Designing a minibinder for a family 1 glycosyltransferase

The target is a glycosyltransferase family 1 protein from the Parcubacteria group.

Target sequence: MKICFLAHNLKENNGGGVLSLRLVEGIKNKLRCEAVCLTSENSGKSFEKPILYNNKLRLFYNFFRIRKIIKGCDIVHALDIYPYAMIGAIASLGLKKKFIITAVGSGALVYLYRPFYSRLIERVYRRADKVIAISNYTKREILNKIPDIKIEVINPGTDLSDKAQSSPREDYKDLKPYILSVGALRARKGYYNSIQYFSKISKVFPNLKYVIVGKSYNDKYSQKLKDLISANGLDGKILIFDNINTREELYSFYKNAELFCLLSKKIGYDVEGFGIVFLEAASFGLPVIGSKNCGAEDAISDGANGYLVDFNNKDNFADAVVKILKDKELKKKMSESSLVFVKNFSWDKKITEYIRIYRELGR

Starting binder sequence: SDDDSDEERKKKNKKLLKELDESDDPTKKFIKKLYSEIKSSGDNGKESSKLLDDFLNLMMFFIEFGLFGEEADELFEEED

Predicted starting complex, target first:
Amino acid sequence: MKICFLAHNLKENNGGGVLSLRLVEGIKNKLRCEAVCLTSENSGKSFEKPILYNNKLRLFYNFFRIRKIIKGCDIVHALDIYPYAMIGAIASLGLKKKFIITAVGSGALVYLYRPFYSRLIERVYRRADKVIAISNYTKREILNKIPDIKIEVINPGTDLSDKAQSSPREDYKDLKPYILSVGALRARKGYYNSIQYFSKISKVFPNLKYVIVGKSYNDKYSQKLKDLISANGLDGKILIFDNINTREELYSFYKNAELFCLLSKKIGYDVEGFGIVFLEAASFGLPVIGSKNCGAEDAISDGANGYLVDFNNKDNFADAVVKILKDKELKKKMSESSLVFVKNFSWDKKITEYIRIYRELGR
Amino acid sequence: SDDDSDEERKKKNKKLLKELDESDDPTKKFIKKLYSEIKSSGDNGKESSKLLDDFLNLMMFFIEFGLFGEEADELFEEED
């Protein structure tokens, strides 16, 4: 059996790349199959061919190369919809290959609901022999647009945390106590809201900090966040780290935090598809707070290991944080619940579900 | 739906393919070649044809509105 995957990248510095890498390596190793992964950005993997360029003309040129590769494969598996499932659907036409889509995050919905693209993307979904959504929220939103297709939900996994080695930098020793967010400095992560809402929390806990760890992709937005911090009188209380490049450093932030929060918000159909960071935080025993009406609903056990809140409601978020931090027994119970909950999300379990699908399609 | 009888879609396609074939634009000629290869592979089902037609319309839109300038030059330089 030989599988052609299509993905954006296989890099470990972003949630989509981690998901794609874990799926490709996990399936390849567990099936002991040959695999090629076509990507838009080179990640340096031996099974990778970075021929899915983000410009539309380079994509046209490469369609013959992509189709030739697919001819040598049994299964085509796209690890998002636009442009990856579109490319896979078109390039495999007439080749009688099994076609699988994993619908991931914003890519699953944005172009499905975009007027000029929507009909093409609906046909791409219908072309698939199997559609897998990474969350129940993503499944529901696809079904709202295409009510007659069959979709299975397979949540992403996480590597169950054991130990994180870190050497706290001397200039970081004053960080504790803090609450933590991890995610790229993008509007969809809701930092504009969570920074403003921290003002209420800071009045109750004057020594508490809010630490945000994430890469900046837009200097203008990053500057807006810094200006917002200053405008609220929160300099020195809200700290943004955009230079954390190793897993060991990141794990130190999780290990030492009081709780994890991320107020992901919907911008059109750009949405939090699952939120792997919630599972990462839970694996370190953190209570977790995330937004309703997105993929985070699958990654949080509301009332057990944390809370699902309305990202637009300051009191809802601030009161959830204060409740956890004021009640040591609640915090301890939620920490224990996080450690139990995350065990349901081992990558081995998730890859086994994918292997079942491959065996069904291969018959 | 009001937009596509099968015969009207086929007629629009023949006109589009003629325009692509008669063009000196290397990108349009490349699109025509891809379409022909897919059609010759024997999958001529109605749903496969609709998918391919919607894809062609999207690509022609990108060409018409000048979305392939500098990128077009890069594409043809990499054909080696």
């Amino acid at each position: 059996m030989k599988i052609c995957f299509l993905a954006h990248n296989l890099k470990e510095n972003n949630g989509g790349g981690v998901l794609s890498l874990r799926l490709v390596e996990g399936i390849k190793n567990k099936l002991r199959c040959e695999a090629v992964c076509l990507t838009s950005e080179n990640s340096g993997k031996s099974f990778e061919k970075p021929i899915l360029y983000n410009n539309k003309l380079r994509l046209f040129y490469n369609f013959f190369r992509i189709r030739k590769i697919i001819k040598g494969c049994d299964i085509v598996h796209a690890l998002d919809i636009y442009p990856y499932a579109m490319i896979g659907a078109i390039a495999s036409l007439g080749l009688k290959k099994k076609f699988i889509i994993t619908a991931v995050g914003s890519g699953a919905l944005v172009y499905l609901y975009r007027p000029f693209y929507s009909r093409l993307i609906e046909r791409v979904y219908r072309r698939a022999d199997k559609v897998i959504a990474i969350s129940n929220y993503t499944k529901r939103e696809i079904l709202n647009k295409i009510p007659d297709i069959k979709i299975e939900v397979i949540n992403p996994g996480t590597d169950l945390s054991d130990k994180a080695q870190s050497s706290p930098r001397e200039d970081y020793k004053d960080l504790k106590p803090y609450i933590l967010s991890v995610g790229a400095l993008r509007a969809r992560k809701g930092y504009y809201n969570s920074i403003q809402y921290f003002s209420k929390i800071s009045k109750v806990f004057p020594n508490l900090k809010y630490v945000i760890v994430g890469k900046s992709y837009n200097d203008k937005y990053s500057q807006k966040l810094k200006d917002l911090i200053s405008a609220n009188g929160l300099d020195g209380k809200i700290l943004i780290f955009d230079n954390i490049n190793t897993r060991e450093e990141l794990y130190s932030f999780y290990k030492n935090a009081e709780l994890f929060c991320l107020l992901s918000k919907k911008i059109g159909y750009d949405v939090e598809g699952f939120g792997i960071v919630f599972l990462e935080a839970a694996s370190f025993g953190l209570p977790v707070i995330g937004s309703k009406n997105c993929g985070a609903e699958d990654a949080i056990s509301d009332g057990a290991n944390g809370y699902l809140v309305d990202f637009n409601n300051k009191d809802n978020f601030a009161d959830a944080v204060v409740k956890i931090l004021k009640d040591k027994e609640l915090k301890k119970k939620m920490s224990e619940s996080s450690l139990v909950f995350v065990k349901n999300f081992s990558w081995d379990k998730k890859i086994t579900e994918y292997i079942r699908i491959y065996r069904e399609l291969g018959r | 739906s009001d937009d596509d009888s099968d015969e009207e879609r086929k007629k629009k396609n023949k006109k589009l393919l003629k325009e692509l074939d008669e063009s000196d634009d290397p990108t349009k000629k490349f699109i025509k070649k891809l379409y022909s290869e897919i059609k010759s592979s024997g999958d001529n089902g109605k749903e496969s044809s609709k998918l391919l037609d919607d894809f062609l319309n999207l690509m022609m839109f990108f060409i018409e509105f000048g979305l392939f300038g500098e990128e077009a030059d890069e594409l043809f330089e990499e054909e080696d």

All structures and binding changes described here are computed predictions, not measurements.

What is the expected affinity change when the binder carries p.Leu34Ile?

Result: A large increase, and this mutant becomes the working design. In the binder's second helix, isoleucine rests against the target's Phe63 and Phe64, as leucine did. The binder shifts, bringing its Leu67 to target Lys56 and its Ala72 to target Tyr82, while losing contact with target Gly94. Isoleucine branches closer to the backbone and may fit the aromatic surface better, though its unchanged partners leave the size of the gain unexplained.

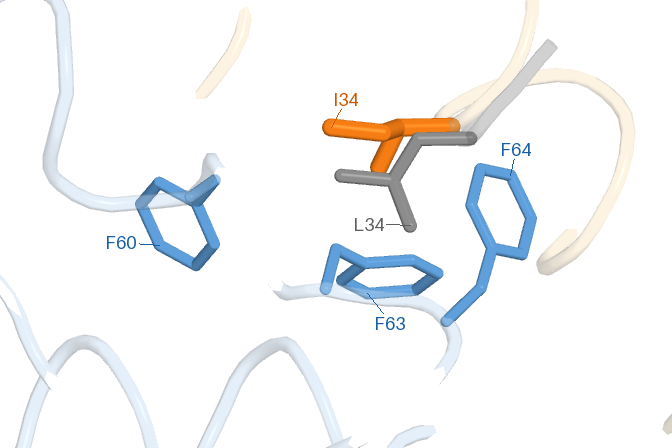
The p.Leu34Ile replacement, with the old side chain gray, the new one orange, and target Phe60, Phe63 and Phe64 blue. Throughout, dashed lines are the polar contacts of just the one model drawn; the text goes by what most predictions agree on, which may be fewer bonds.

How would predicted binding shift if the binder took on p.Ser48Phe and p.Leu51Gln?

Result: It would likely weaken, so the working design stays. In the third helix, Phe48 lies against target Leu93 and Gly94, where serine only grazed Leu93. Gln51 keeps target Leu93 but loses leucine's contacts with Ile90, Arg123 and Arg127, and the binder moves. A polar amide may suit this largely greasy patch poorly, but the effects of the two replacements cannot be separated.

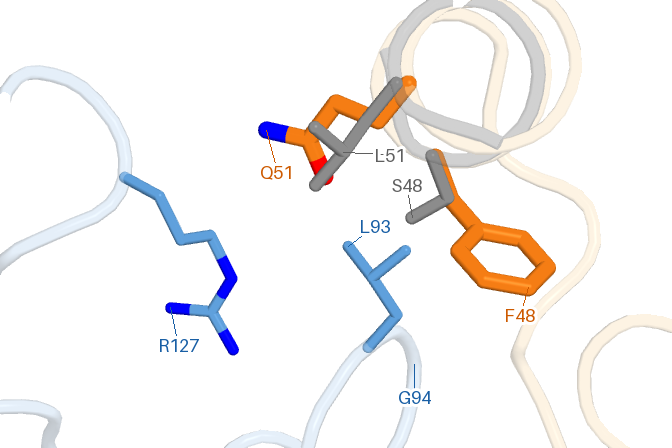
The p.Ser48Phe and p.Leu51Gln replacements near target Leu93, Gly94 and Arg127, with the old binder laid onto the new pose.

Should a mutant with p.Lys33Leu and p.Glu37Trp bind worse than the working design?

Result: Yes, it is predicted to bind far worse and is dropped. In the second helix, Lys33 leaned on target Phe64, while Glu37 touched target Phe63, Phe64 and Arg67 and formed a salt bridge with that arginine. The mutant cannot be placed reliably, so its contacts are unknown. Trading a charge pair for a bulky ring is one possible cause.

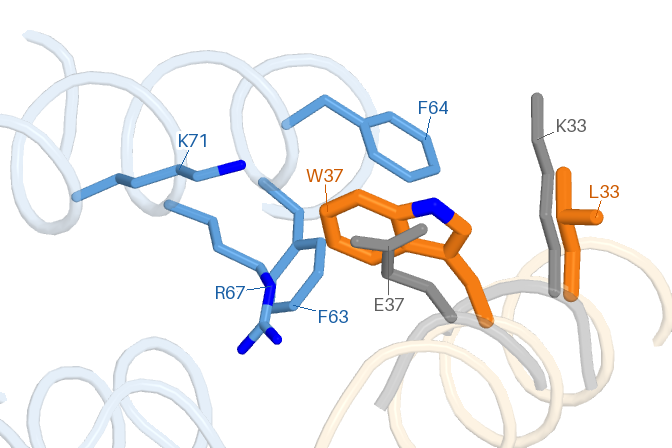
The p.Lys33Leu and p.Glu37Trp replacements with target Phe63, Phe64, Arg67 and Lys71.

Is the pair p.Lys50Leu and p.Glu71Pro deleterious to modelled binding?

Result: No, it is predicted to be advantageous, and both replacements join the working design. Lys50, in the third helix, held a positive charge near target Arg123; leucine keeps the packing and presumably relieves the repulsion. In the binder's tail, Glu71 only brushed target Asn54, Asn55 and Lys56, whereas Pro71 makes a backbone hydrogen bond to Lys56. Binder Thr27 also gains a hydrogen bond to target Tyr61, although binder Leu67 and Ala72 lose their earlier gains. Either replacement, or both, could be responsible.

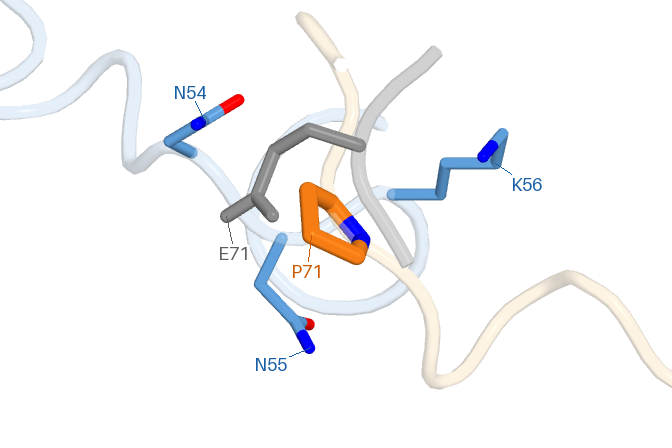
The p.Glu71Pro replacement beside target Asn54, Asn55 and Lys56.

Do p.Leu51Gly and p.Phe76Ser strengthen the binder's predicted hold on the target?

Result: No, computed binding gets far weaker, and neither is kept. Binder Leu51 nestled among target Ile90, Leu93, Arg123, Val124 and Arg127, and Phe76 in the tail met target His8. No dependable arrangement emerges for the mutant. Glycine removes a side chain and tends to loosen helices, which plausibly matters here, though losing the aromatic ring may contribute.

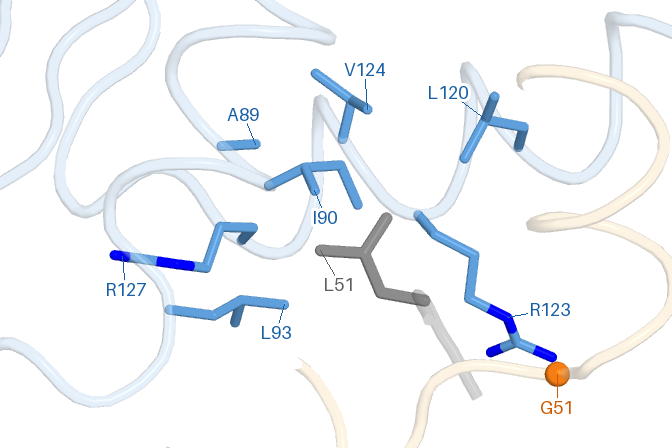
The p.Leu51Gly mutant laid onto the earlier pose, near target Ile90, Leu93, Arg123, Val124 and Arg127.

True or false: with p.Ile34Met and p.Ser41Leu, the binder is no longer expected to bind as well as the working design.

Result: True, it is predicted to bind far less well and is set aside. Along the second helix, Ile34 sat against target Phe63 and Phe64, and Ser41 against target Gly94. The mutant's position is too uncertain to assign contacts. Flexible methionine may fit the rings less snugly, or leucine may crowd a spot that serine fitted.

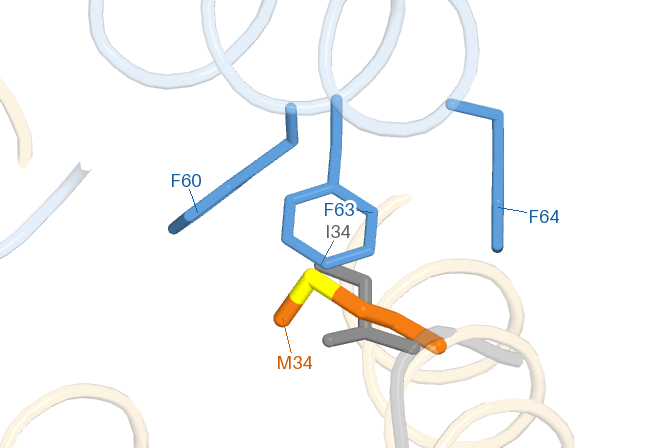
The p.Ile34Met replacement with target Phe60, Phe63 and Phe64.

What affinity change is expected from p.Arg9Asp together with p.Glu70Tyr?

Result: A large decrease, leaving the working design unchanged. Arg9, in the binder's first helix, had no lasting target contact, while Glu70 in the tail shared a hydrogen bond with target Lys56, backbone to backbone. The mutant yields no trustworthy complex. The old contacts do not explain this, since tyrosine could in principle make the same bond.

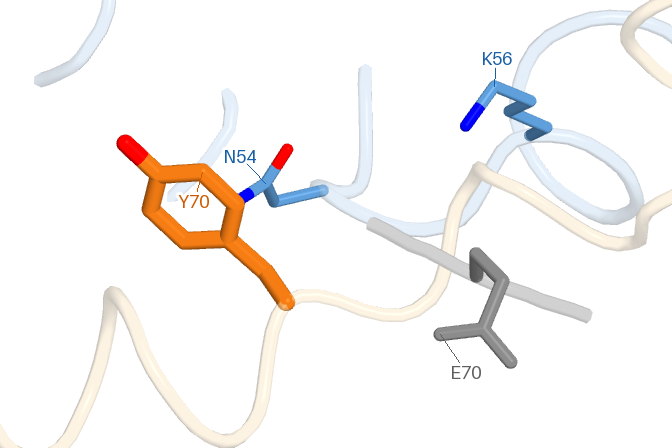
The p.Glu70Tyr mutant laid onto the earlier pose, beside target Asn54 and Lys56.

How would modelled binding respond to p.Ile31Leu and p.Lys33Ala?

Result: It would probably strengthen, and both are carried forward. In the second helix, Leu31 reaches target Phe60, where isoleucine had no consistent partner. Ala33 still touches target Phe64, so that contact does not need lysine's length. Binder Thr27 and Ile34 also settle against target Phe60, while binder Phe55 leaves it. Closer packing around this ring and alanine's preference for helices may both help, but neither replacement is tested alone.

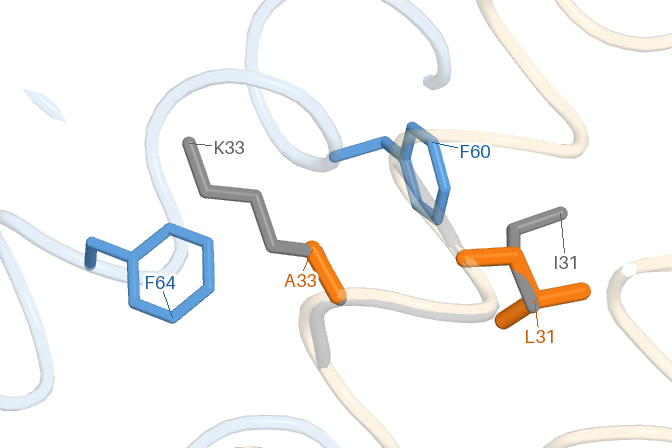
The p.Ile31Leu and p.Lys33Ala replacements with target Phe60 and Phe64.

Should the p.Thr27His mutant bind worse than the working design?

Result: No, it is predicted to bind about the same, and threonine stays. Thr27, in the second helix, touched target Phe60 and hydrogen-bonded to target Tyr61 through both backbone and side chain. Histidine gives up Phe60 and the backbone bond, but both hydrogen-bonds to Tyr61 and presses against it. The exchange appears roughly even.

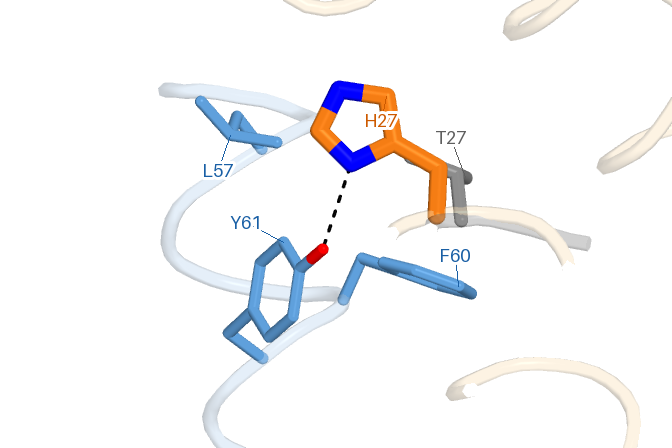
The p.Thr27His replacement near target Leu57, Phe60 and Tyr61.

Is combining p.Phe30Asn with p.Glu74Asn deleterious to binding?

Result: Yes, it is predicted to be deleterious and is not adopted. Phe30, in the second helix, lay among target Phe60, Tyr61 and Phe64, whereas asparagine merely skims the phenylalanines. In the tail, Asn74 loses glutamate's salt bridges to target Lys56 and Arg114. The binder shifts, and its Thr27 loses its bonds to target Tyr61. Lost aromatic packing and lost charge pairing could each contribute.

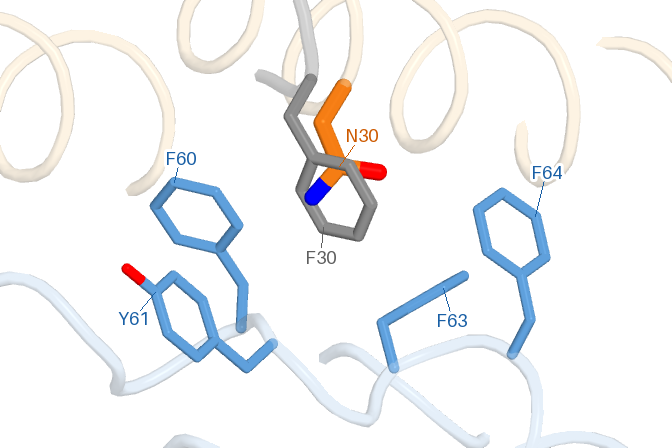
The p.Phe30Asn replacement with target Phe60, Tyr61, Phe63 and Phe64.

Do p.Phe68Glu and p.Ala72Pro tighten the binder's modelled grip?

Result: No, predicted binding gets weaker, so the working design stands. In the tail, Phe68 covered target Lys56, Leu57 and Phe60 and bonded to the backbone of Leu57; glutamate makes only glancing contact. Ala72 touched target Asn54 and Lys56, with a backbone hydrogen bond to Asn54, while proline holds no stable contact. The binder moves, and its Thr27 and Leu31 lose contacts too. Charge may suit the hydrophobic patch poorly, and proline may constrain the loop awkwardly here.

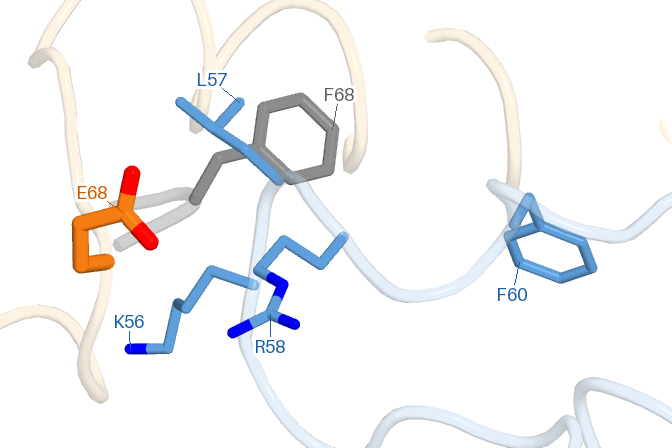
The p.Phe68Glu replacement near target Lys56, Leu57, Arg58 and Phe60.

True or false: with p.Glu79Gln, predicted binding falls below that of the working design.

Result: False; it is expected to bind about as well, and glutamate is retained. Near the tail's tip, Glu79 formed salt bridges with target Arg188 and Lys189, whereas neutral glutamine rests on target Asn13. Binder Ser41 also parts from target Gly94. Salt bridges at a presumably mobile chain end may add little.

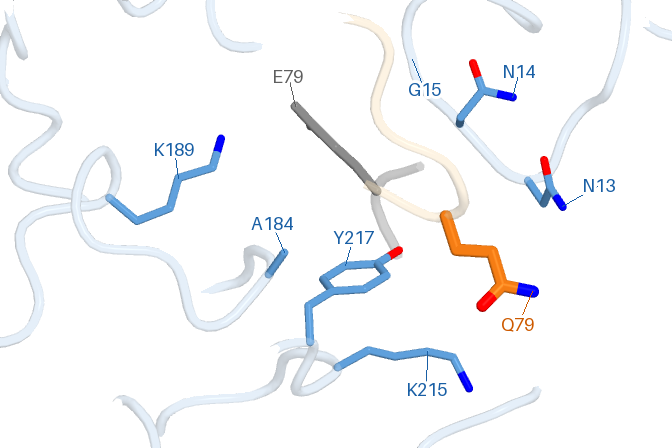
The p.Glu79Gln replacement with target Asn13, Asn14, Lys189 and Tyr217.

What is the expected affinity change for the mutant carrying p.Phe30Met and p.Phe62Gln?

Result: A decrease, and neither is kept. Met30 retains target Phe60 and Phe64 but loses Tyr61. In the third helix, Phe62 lay against target Lys56 and Tyr117; glutamine instead hydrogen-bonds to target Tyr82, Tyr117 and, through the backbone, Lys56. The binder shifts, and its Thr27 again loses its bonds to target Tyr61. The new polar contacts apparently do not make up for the losses, though neither replacement can be singled out.

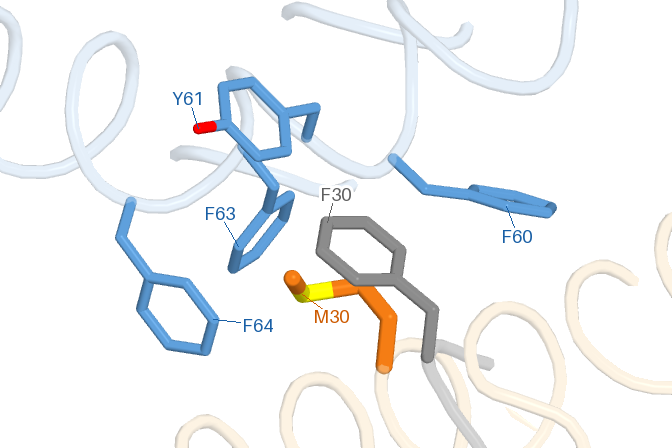
The p.Phe30Met replacement with target Phe60, Tyr61, Phe63 and Phe64.

How would computed binding shift if the binder took on p.Met59Phe?

Result: It would likely weaken, so methionine stays. Met59, in the third helix, touched target Phe60, and phenylalanine adds target Leu59 and Met86. Elsewhere, binder Thr27 loses its backbone bond to target Tyr61, and binder Phe61 leaves target Phe116. The rigid ring may gain local contact at the expense of the wider fit.

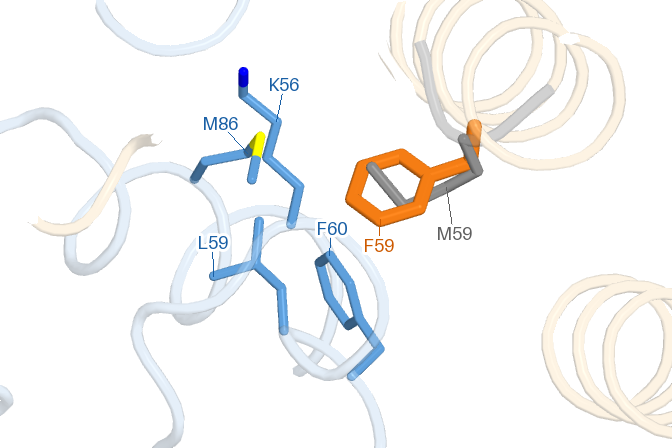
The p.Met59Phe replacement near target Lys56, Leu59, Phe60 and Met86.

The best design overall carries p.Ile31Leu, p.Lys33Ala, p.Leu34Ile, p.Lys50Leu and p.Glu71Pro. It is predicted to bind far better than the starting binder, with a confidently modelled interface.

Final binder sequence: SDDDSDEERKKKNKKLLKELDESDDPTKKFLKAIYSEIKSSGDNGKESSLLLDDFLNLMMFFIEFGLFGEPADELFEEED

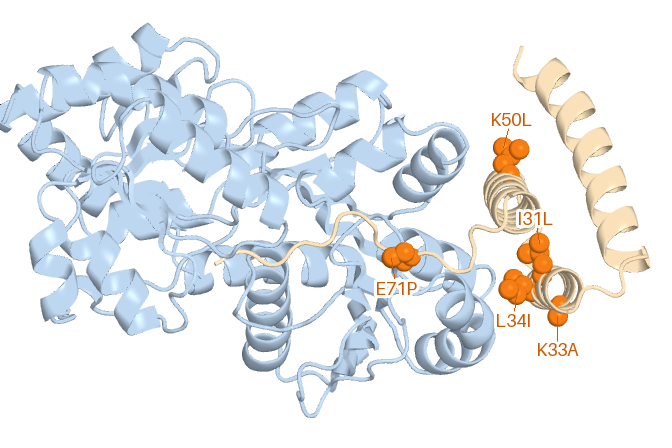
The whole final complex, with the target pale blue, the binder pale orange, and side chains that differ from the start as orange spheres.

The predictions favor a binder that covers the target's Phe60, Tyr61, Phe63 and Phe64 with well-fitted hydrophobic side chains. Isoleucine at binder position 34 has the clearest support, while paired replacements point to phenylalanine at 30 and 68 and leucine at 31, with alanine sufficient at 33. Threonine or histidine at 27 can hydrogen-bond to target Tyr61. On the third helix, the favored set is Leu51 against target Ile90 and Leu93, flexible Met59, aromatic Phe62, and uncharged Leu50 beside target Arg123, the last tested only together with Pro71.

Around that core, the predictions favor keeping acidic binder residues at 37, facing target Arg67, and at 74, facing target Lys56 and Arg114, again on paired evidence; the charge at 79 appears dispensable. They disfavor phenylalanine at 59, along with combinations that add bulk at 37 or 41 or put polar residues or glycine at the main packing positions.